How can a nanobody grip a helical surface where greasy side chains lie among acids and amides? It must cover the hydrophobic groups without leaving polar ones short of partners. The target here is the flagellar protein FliT from Methylophaga. All structures and binding effects are predicted by computer, with no experimental measurements behind them.

Target: MARNKLTQLQRAADLTSTMLQMAEAGQWSGLPEFQQQRSELLQQSFPLNPQDQTVDTRTIVEIMISENQQLEQLCRKAQKSLQTELSGLNQNRKAVAAYQSS

Starting nanobody: EVQLQASGGGFVQPGGSLRLSCAASGAISSDGMMGWFRQAPGKEREFVSAISLDSSGRHYYADSVKGRFTISRDNSKNTVYLQMNSLRAEDTATYYCAWFNISSSSPLYFYWGQGTQVTVSS

Predicted complex (target, then binder):
């Protein structure tokens, strides 16, 4: 029982690390599929019973949390950059429309 | 066999700083991590920080130390450092260096060094 949850957590940790590597490389297209696989593993693993709360499992969880925070930061930066570009395009569209309508 | 030597502990006032060192002797693989755990009296050993030994050199921190502690390594000496700033009374613990792996692609392992005492007291 504890071994099954440990293995599932290890696999979730591997997926989290892969997702972070993909985000750092700007490779966004595969992330939803990996996130779905990770979500399924975590749903099978949590909540941890007290007997499954070991140094091993806690360490895996701490590493995943840290990597997920880094992943979220990269996602927010990418979203912010895209929003800035789209706002610039909207200003250009508004300027062109104003000239054409006058 | 791998031996981990931790040093740099001591007594410090709240708000102070300490730098821990952990030197590994012997062959350690680059597919794992080196890091720091701590154990206060009457409490369970807990994760503090780690650094990946591969070329990525990723850093990891427990929430309780994020922004105050910085992990780094010197590959030429097989040595990992923990810079501990803005120390608090709750950071008082025995600090253990570890070499470990959590990937499913290889067997799970944790190798522990001897502890070094950190005491934060006014």
């Amino acid at each position: 029982m504890a071994r099954n949850k440990l293995t599932q957590l290890q696999r979730a940790a591997d997926l989290t690390s892969t997702m972070l590597q993909m985000a750092e490389a700007g490779q966004w297209s595969g992330l939803p599929e990996f996130q779905q696989q990770r979500s399924e593993l975590l749903q099978q693993s949590f909540p941890l019973n007290p007997q499954d709360q070991t140094v091993d499992t806690r360490t895996i969880v701490e590493i995943m949390i840290s990597e997920n925070q880094q992943l979220e930061q990269l996602c927010r930066k990418a979203q912010k950059s895209l929003q800035t570009e789209l706002s610039g395009l909207n200003q250009n569209r508004k300027a062109v429309a104003a000239y054409q309508s006058s | 066999e791998v031996q981990l030597q931790a040093s740099g502990g001591g007594f410090v006032q709240p708000g102070g700083s300490l730098r821990l060192s952990c030197a590994a002797s012997g062959a350690i693989s680059s597919d794992g991590m080196m890091g720091w755990f701590r154990q206060a009296p009457g409490k369970e050993r807990e994760f503090v920080s780690a650094i990946s030994l591969d070329s990525s050199g990723r850093h990891y921190y427990a929430d309780s130390v994020k922004g105050r502690f910085t992990i780094s390594r010197d590959n030429s000496k097989n040595t990992v450092y923990l810079q501990m700033n803005s120390l608090r009374a709750e950071d008082t613990a025995t600090y253990y260096c570890a070499w470990f792996n959590i990937s499913s692609s290889s067997p799970l392992y944790f190798y522990w060094g001897q502890g070094t005492q950190v005491t934060v007291s006014s």

Numbering runs sequentially along each chain. Every mutation is in the binder, and each trial is compared with the working design, the best so far.

What do D31S in CDR1 and S52K in CDR2 do together? Predicted affinity is higher, and both enter the working design. Neither original residue holds a steady contact, nor does Ser31. Lys52 just reaches target Ser17 and Glu67, while binder Phe100 gains packing on target Ile63. A positive charge near a glutamate may help, but neither mutation is isolated.

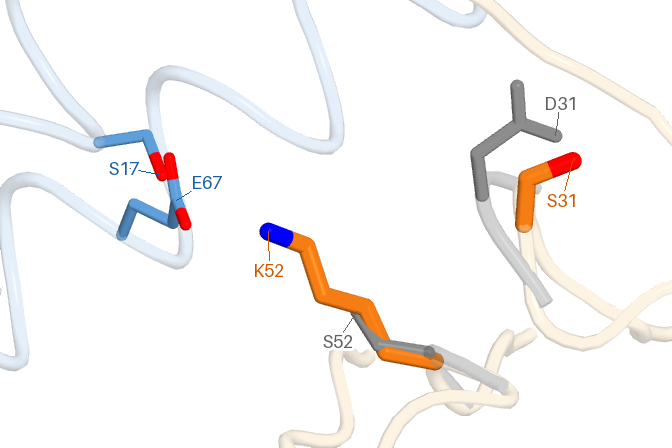
S52K and D31S with target Ser17 and Glu67; old side chains are gray, new ones orange and target residues blue. Only one of the repeated predictions is pictured each time, with dashes for its possible hydrogen bonds; some don't hold up in repeat predictions, and the text doesn't count them.

How does S106I in CDR3 fare? Predicted affinity is much lower. Ser106 has no steady target contact, and the variant cannot be placed reliably, so contacts offer no explanation.

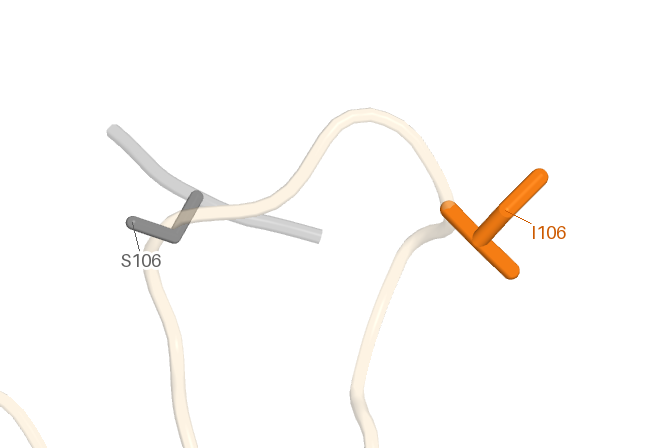
S106I laid onto the earlier design's pose, with no target residue close enough to draw.

What follows from F100T and S103L, both in CDR3? Predicted affinity falls sharply, and the binding position becomes uncertain. The pair removes a ring that rests on target Thr59 and Ile63 and a hydroxyl that bonds to target Asp14. Either change could be responsible.

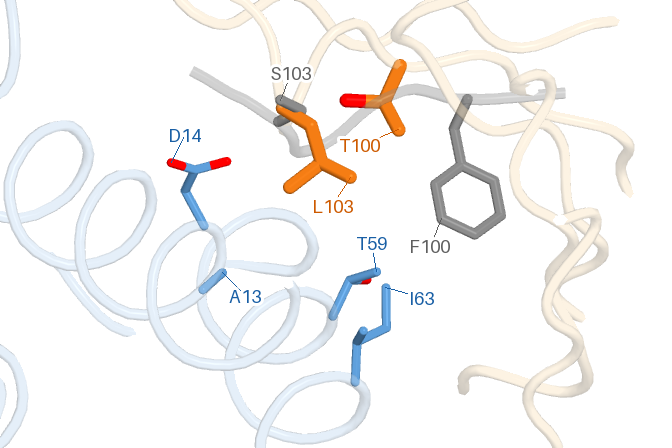
S103L and F100T with target Ala13, Asp14, Thr59 and Ile63.

What if R58K in CDR2 accompanies F100L? Predicted affinity is far lower, with no dependable model of the complex. Binder Arg58 originally lies against target Leu20 and forms a salt bridge with Glu24. Lysine preserves the charge, whereas leucine gives up the aromatic ring, which casts some suspicion on position 100.

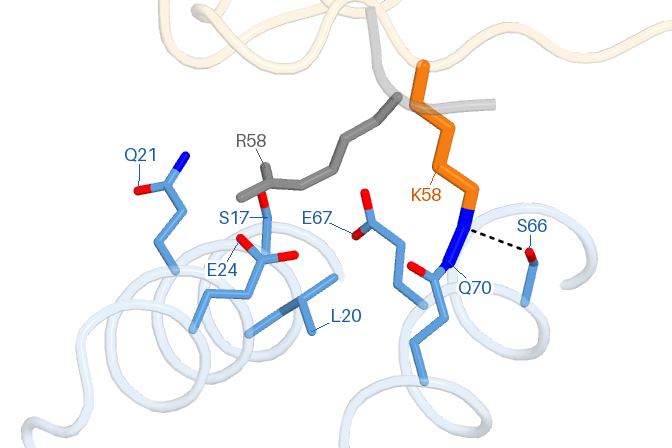
R58K with target Leu20, Glu24 and nearby residues.

What does S103G do alone? Predicted affinity is higher, and the working design keeps it. Serine's hydrogen bond to target Asp14 gives way to backbone bonds from binder Gly103 and Asn101 to target Gln10. Binder Lys52 gains a salt bridge with target Glu67, although bonds to target Gln69 and Gln70 lapse. Having no side chain, glycine may let the loop settle closer.

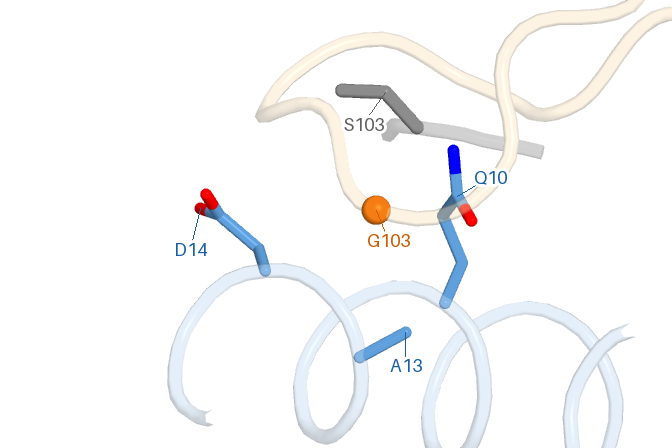
S103G with target Gln10, Ala13 and Asp14.

How does R58K fare with S106K? The pair gives higher predicted affinity and is carried forward. Lys58 keeps the salt bridge to target Glu24 but loses the packing on Leu20. Lys106 retains the backbone bond to target Gln10 that serine makes by this stage. Added positive charge may suit this acidic surface, though the contacts do not explain the gain.

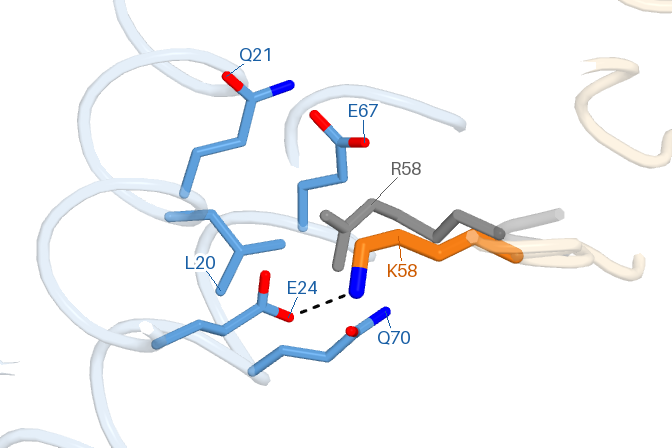
R58K with target Leu20, Glu24 and nearby residues.

What is the effect of L108P in CDR3? Predicted affinity is much lower. Leucine packs against target Leu6, Gln10 and Asp56, while proline reaches only the first two. Binder Ile102 also leaves target Thr59, suggesting that the shape of residue 108 supports other parts of the loop.

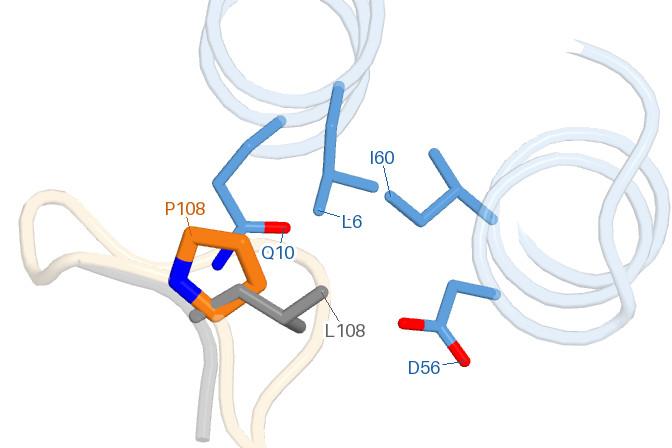
L108P with target Leu6, Gln10, Asp56 and Ile60.

What happens with K58N in CDR2? Predicted affinity is lower. The short, neutral asparagine makes no steady contact, so losing lysine's salt bridge to target Glu24 is the likely cause.

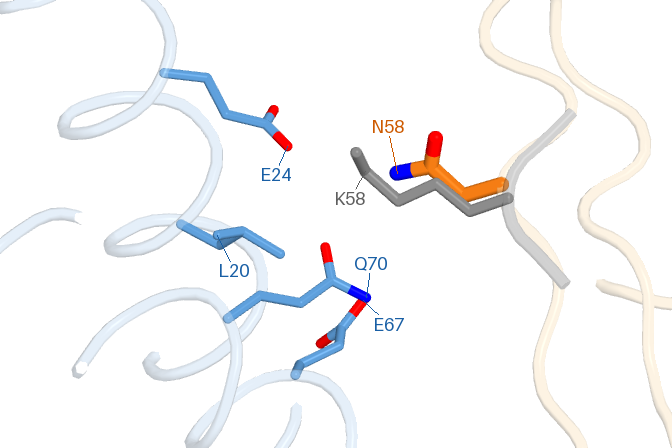
K58N with target Leu20, Glu24, Glu67 and Gln70.

How do S104R and L108P act together in CDR3? They leave predicted affinity far lower. Ser104 only grazes target Gln10 and Asp14, whereas Arg104 bonds to Asp14 through its backbone. However, position 108 loses its packing on Gln10, and binder Lys52 releases target Ser17 and Glu67. Proline is costly alone, so arginine's share is unclear.

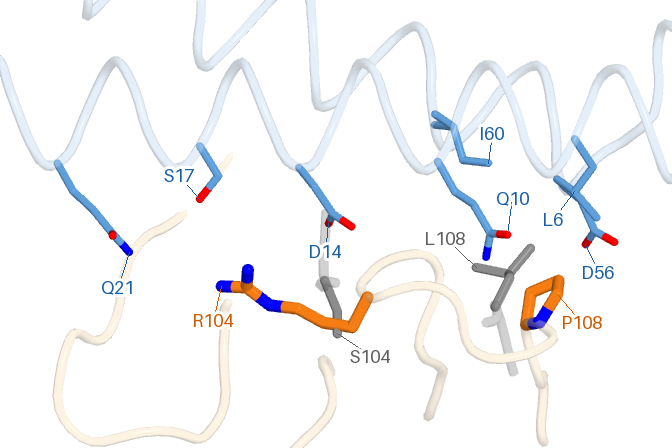
L108P and S104R with target Leu6, Gln10, Asp14, Asp56 and nearby residues.

What comes of K58R with I102L in CDR3? Predicted affinity drops steeply. Arginine keeps the bridge to target Glu24 and recovers Leu20. Leu102 retains target Ile60 and Ile63 but loses Thr59, and binder residues 101 and 103 let go of target Gln10. Since arginine serves in earlier working designs, leucine's different branching is the likelier cause.

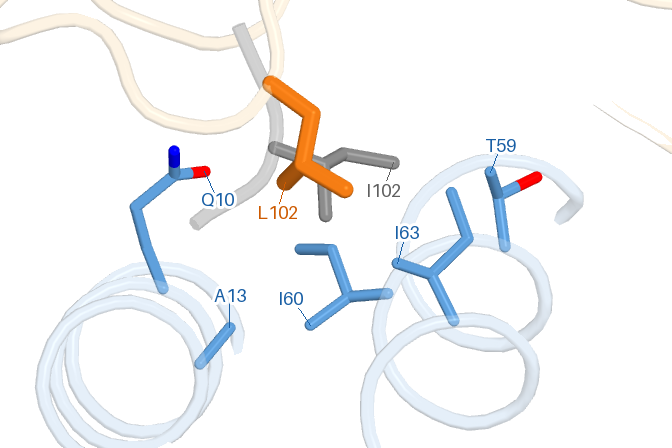
I102L with target Gln10, Ala13, Thr59, Ile60 and Ile63.

What does G103M do to the complex? The result is much lower predicted affinity. Methionine merely brushes target Gln10, Ala13, Asp14 and Ser17. Positions 101 and 103 lose their backbone bonds to Gln10, and binder Lys52 loses both partners. The added bulk probably holds the loop away from the helix.

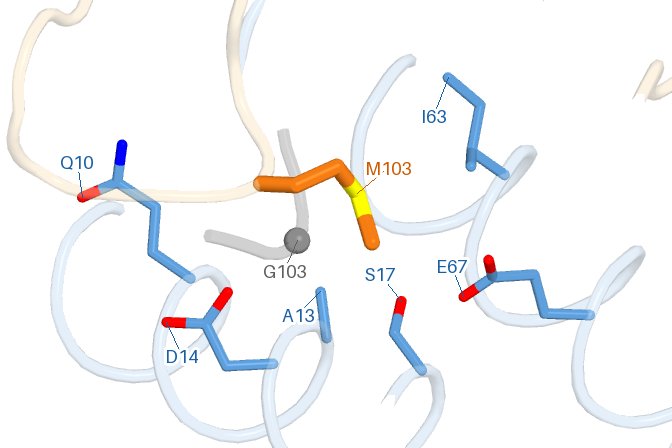
G103M with target Gln10, Ala13, Asp14, Ser17 and nearby residues.

What about I102Q with G103T? Predicted affinity is far lower. Polar Gln102 abandons isoleucine's packing on target Thr59, Ile60 and Ile63 and only skims Asp14. Thr103 keeps the backbone bond to target Gln10, but binder Asn101 loses its own. Both lost hydrophobic contact and crowding may contribute.

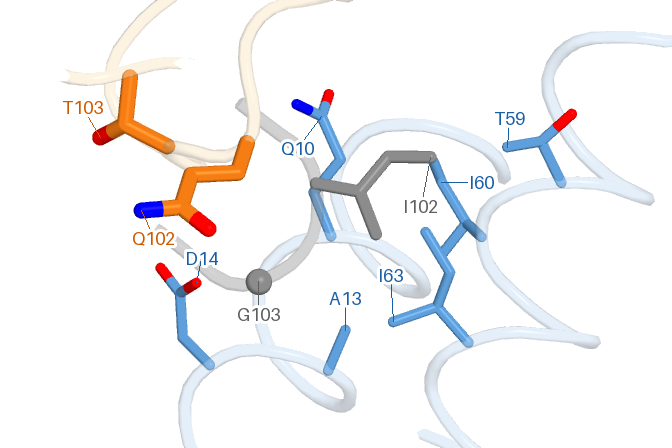
I102Q and G103T with target Gln10, Thr59, Ile60, Ile63 and nearby residues.

How does the design respond to F110I in CDR3? Predicted affinity is much lower. The phenylalanine lies against target Asp56, which isoleucine scarcely reaches. A broad, flat ring seems to fill this space better than a branched chain.

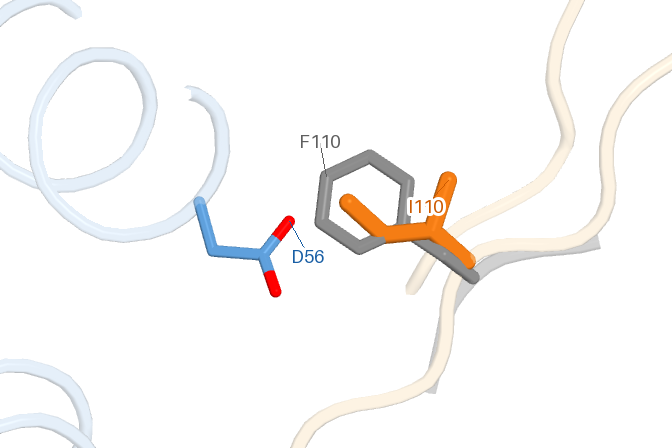
F110I with target Asp56.

What results from K58N plus S105H in CDR3? Predicted affinity falls a long way. Where serine only grazes target Asp14, His105 packs on it, bonds to it through the backbone, and also bonds to target Thr18. Yet the bridge to target Glu24 disappears, as do the bonds from binder residues 101 and 103 to target Gln10. The drop exceeds that of K58N alone, so histidine may displace the loop.

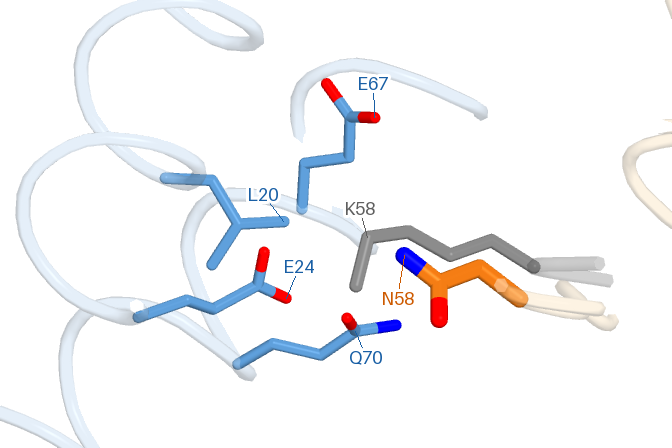
K58N with target Leu20, Glu24, Glu67 and Gln70.

How do the CDR3 mutations K106T and L108R fare? Predicted affinity is lower. Thr106 loses the backbone bond to target Gln10. Arg108 adds a salt bridge to target Asp56 but gives up leucine's packing on Leu6 and Gln10. The new charge pair apparently cannot offset the combined losses.

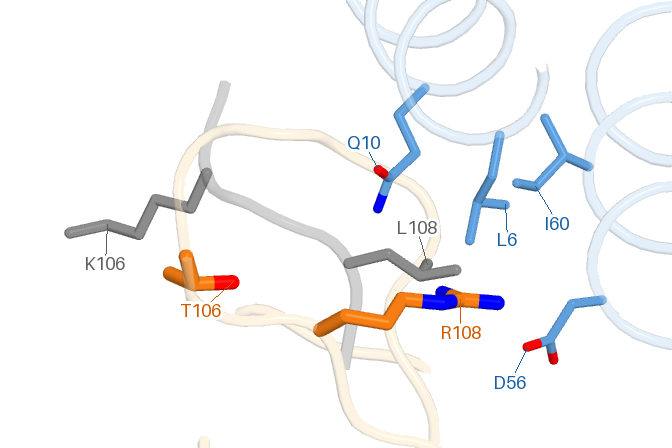
L108R and K106T with target Leu6, Gln10, Asp56 and Ile60.

What does L108I change? It makes predicted affinity much lower. Isoleucine keeps target Leu6 and Gln10 but trades Asp56 for Ile60, while binder Asn101 leaves target Gln10 and binder Ile102 leaves target Thr59. Even an isomer of leucine appears to disturb the loop's fit.

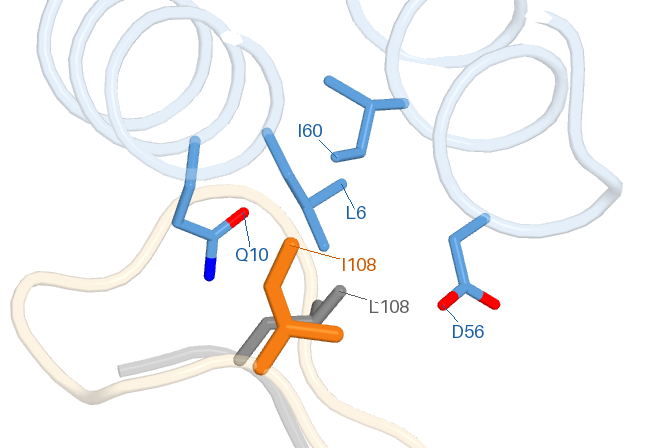
L108I with target Leu6, Gln10, Asp56 and Ile60.

What happens when S104R is paired with P107L in CDR3? Predicted affinity is far lower. Arg104 gains packing and a backbone bond at target Asp14, and Leu107, like proline, hardly meets target Gln10. Binder residues 101, 103 and 108 all lose contacts with Gln10. Either arginine's bulk or the loss of proline's rigidity could reshape the loop.

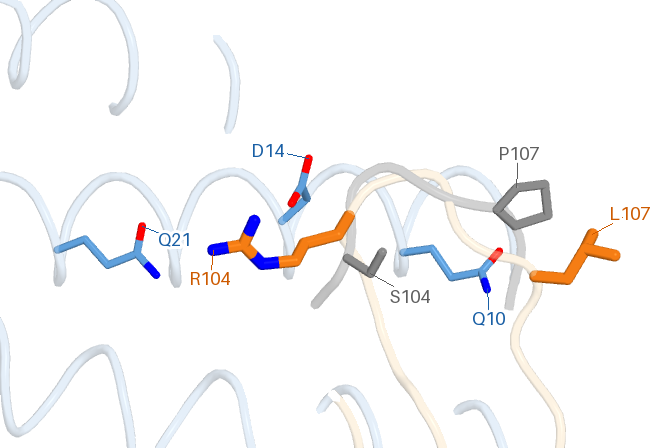
S104R and P107L with target Gln10, Asp14 and Gln21.

The best design carries D31S, S52K, R58K, S103G and S106K. Its predicted affinity is far higher than the starting nanobody's, and its interface is modelled with moderate confidence.

Final nanobody: EVQLQASGGGFVQPGGSLRLSCAASGAISSSGMMGWFRQAPGKEREFVSAIKLDSSGKHYYADSVKGRFTISRDNSKNTVYLQMNSLRAEDTATYYCAWFNIGSSKPLYFYWGQGTQVTVSS

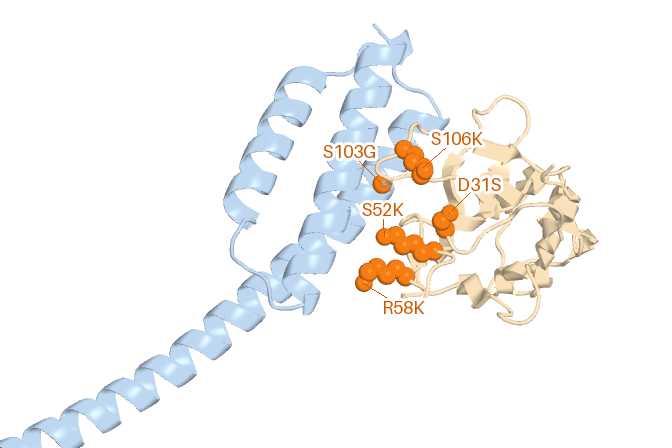
The final complex, with the target pale blue, the binder pale orange and side chains that differ from the start as orange spheres.

Against this target, the predictions favor a hydrophobic center with charged partners around it. Binder Ile102, Met33, Phe37, Phe47 and Tyr60 together cover the patch around target Thr59 and Ile63, though only the first of these is tested. Position 108 does best with leucine against target Leu6, Gln10 and Asp56, and position 110 with an aromatic ring against Asp56. Binder Phe100 also seems worth keeping, although it is only ever replaced alongside another mutation.

The models also prefer glycine at 103, with the backbone of binder residues 101, 103 and 106 bonding to target Gln10. Long, positive side chains at 52 and 58 suit target Glu67 and Glu24. The predictions argue against bulk at 103, a neutral residue at 58, isoleucine at 106, altered branching at 102 or 108, and new contacts with target Asp14 that come at the expense of Gln10.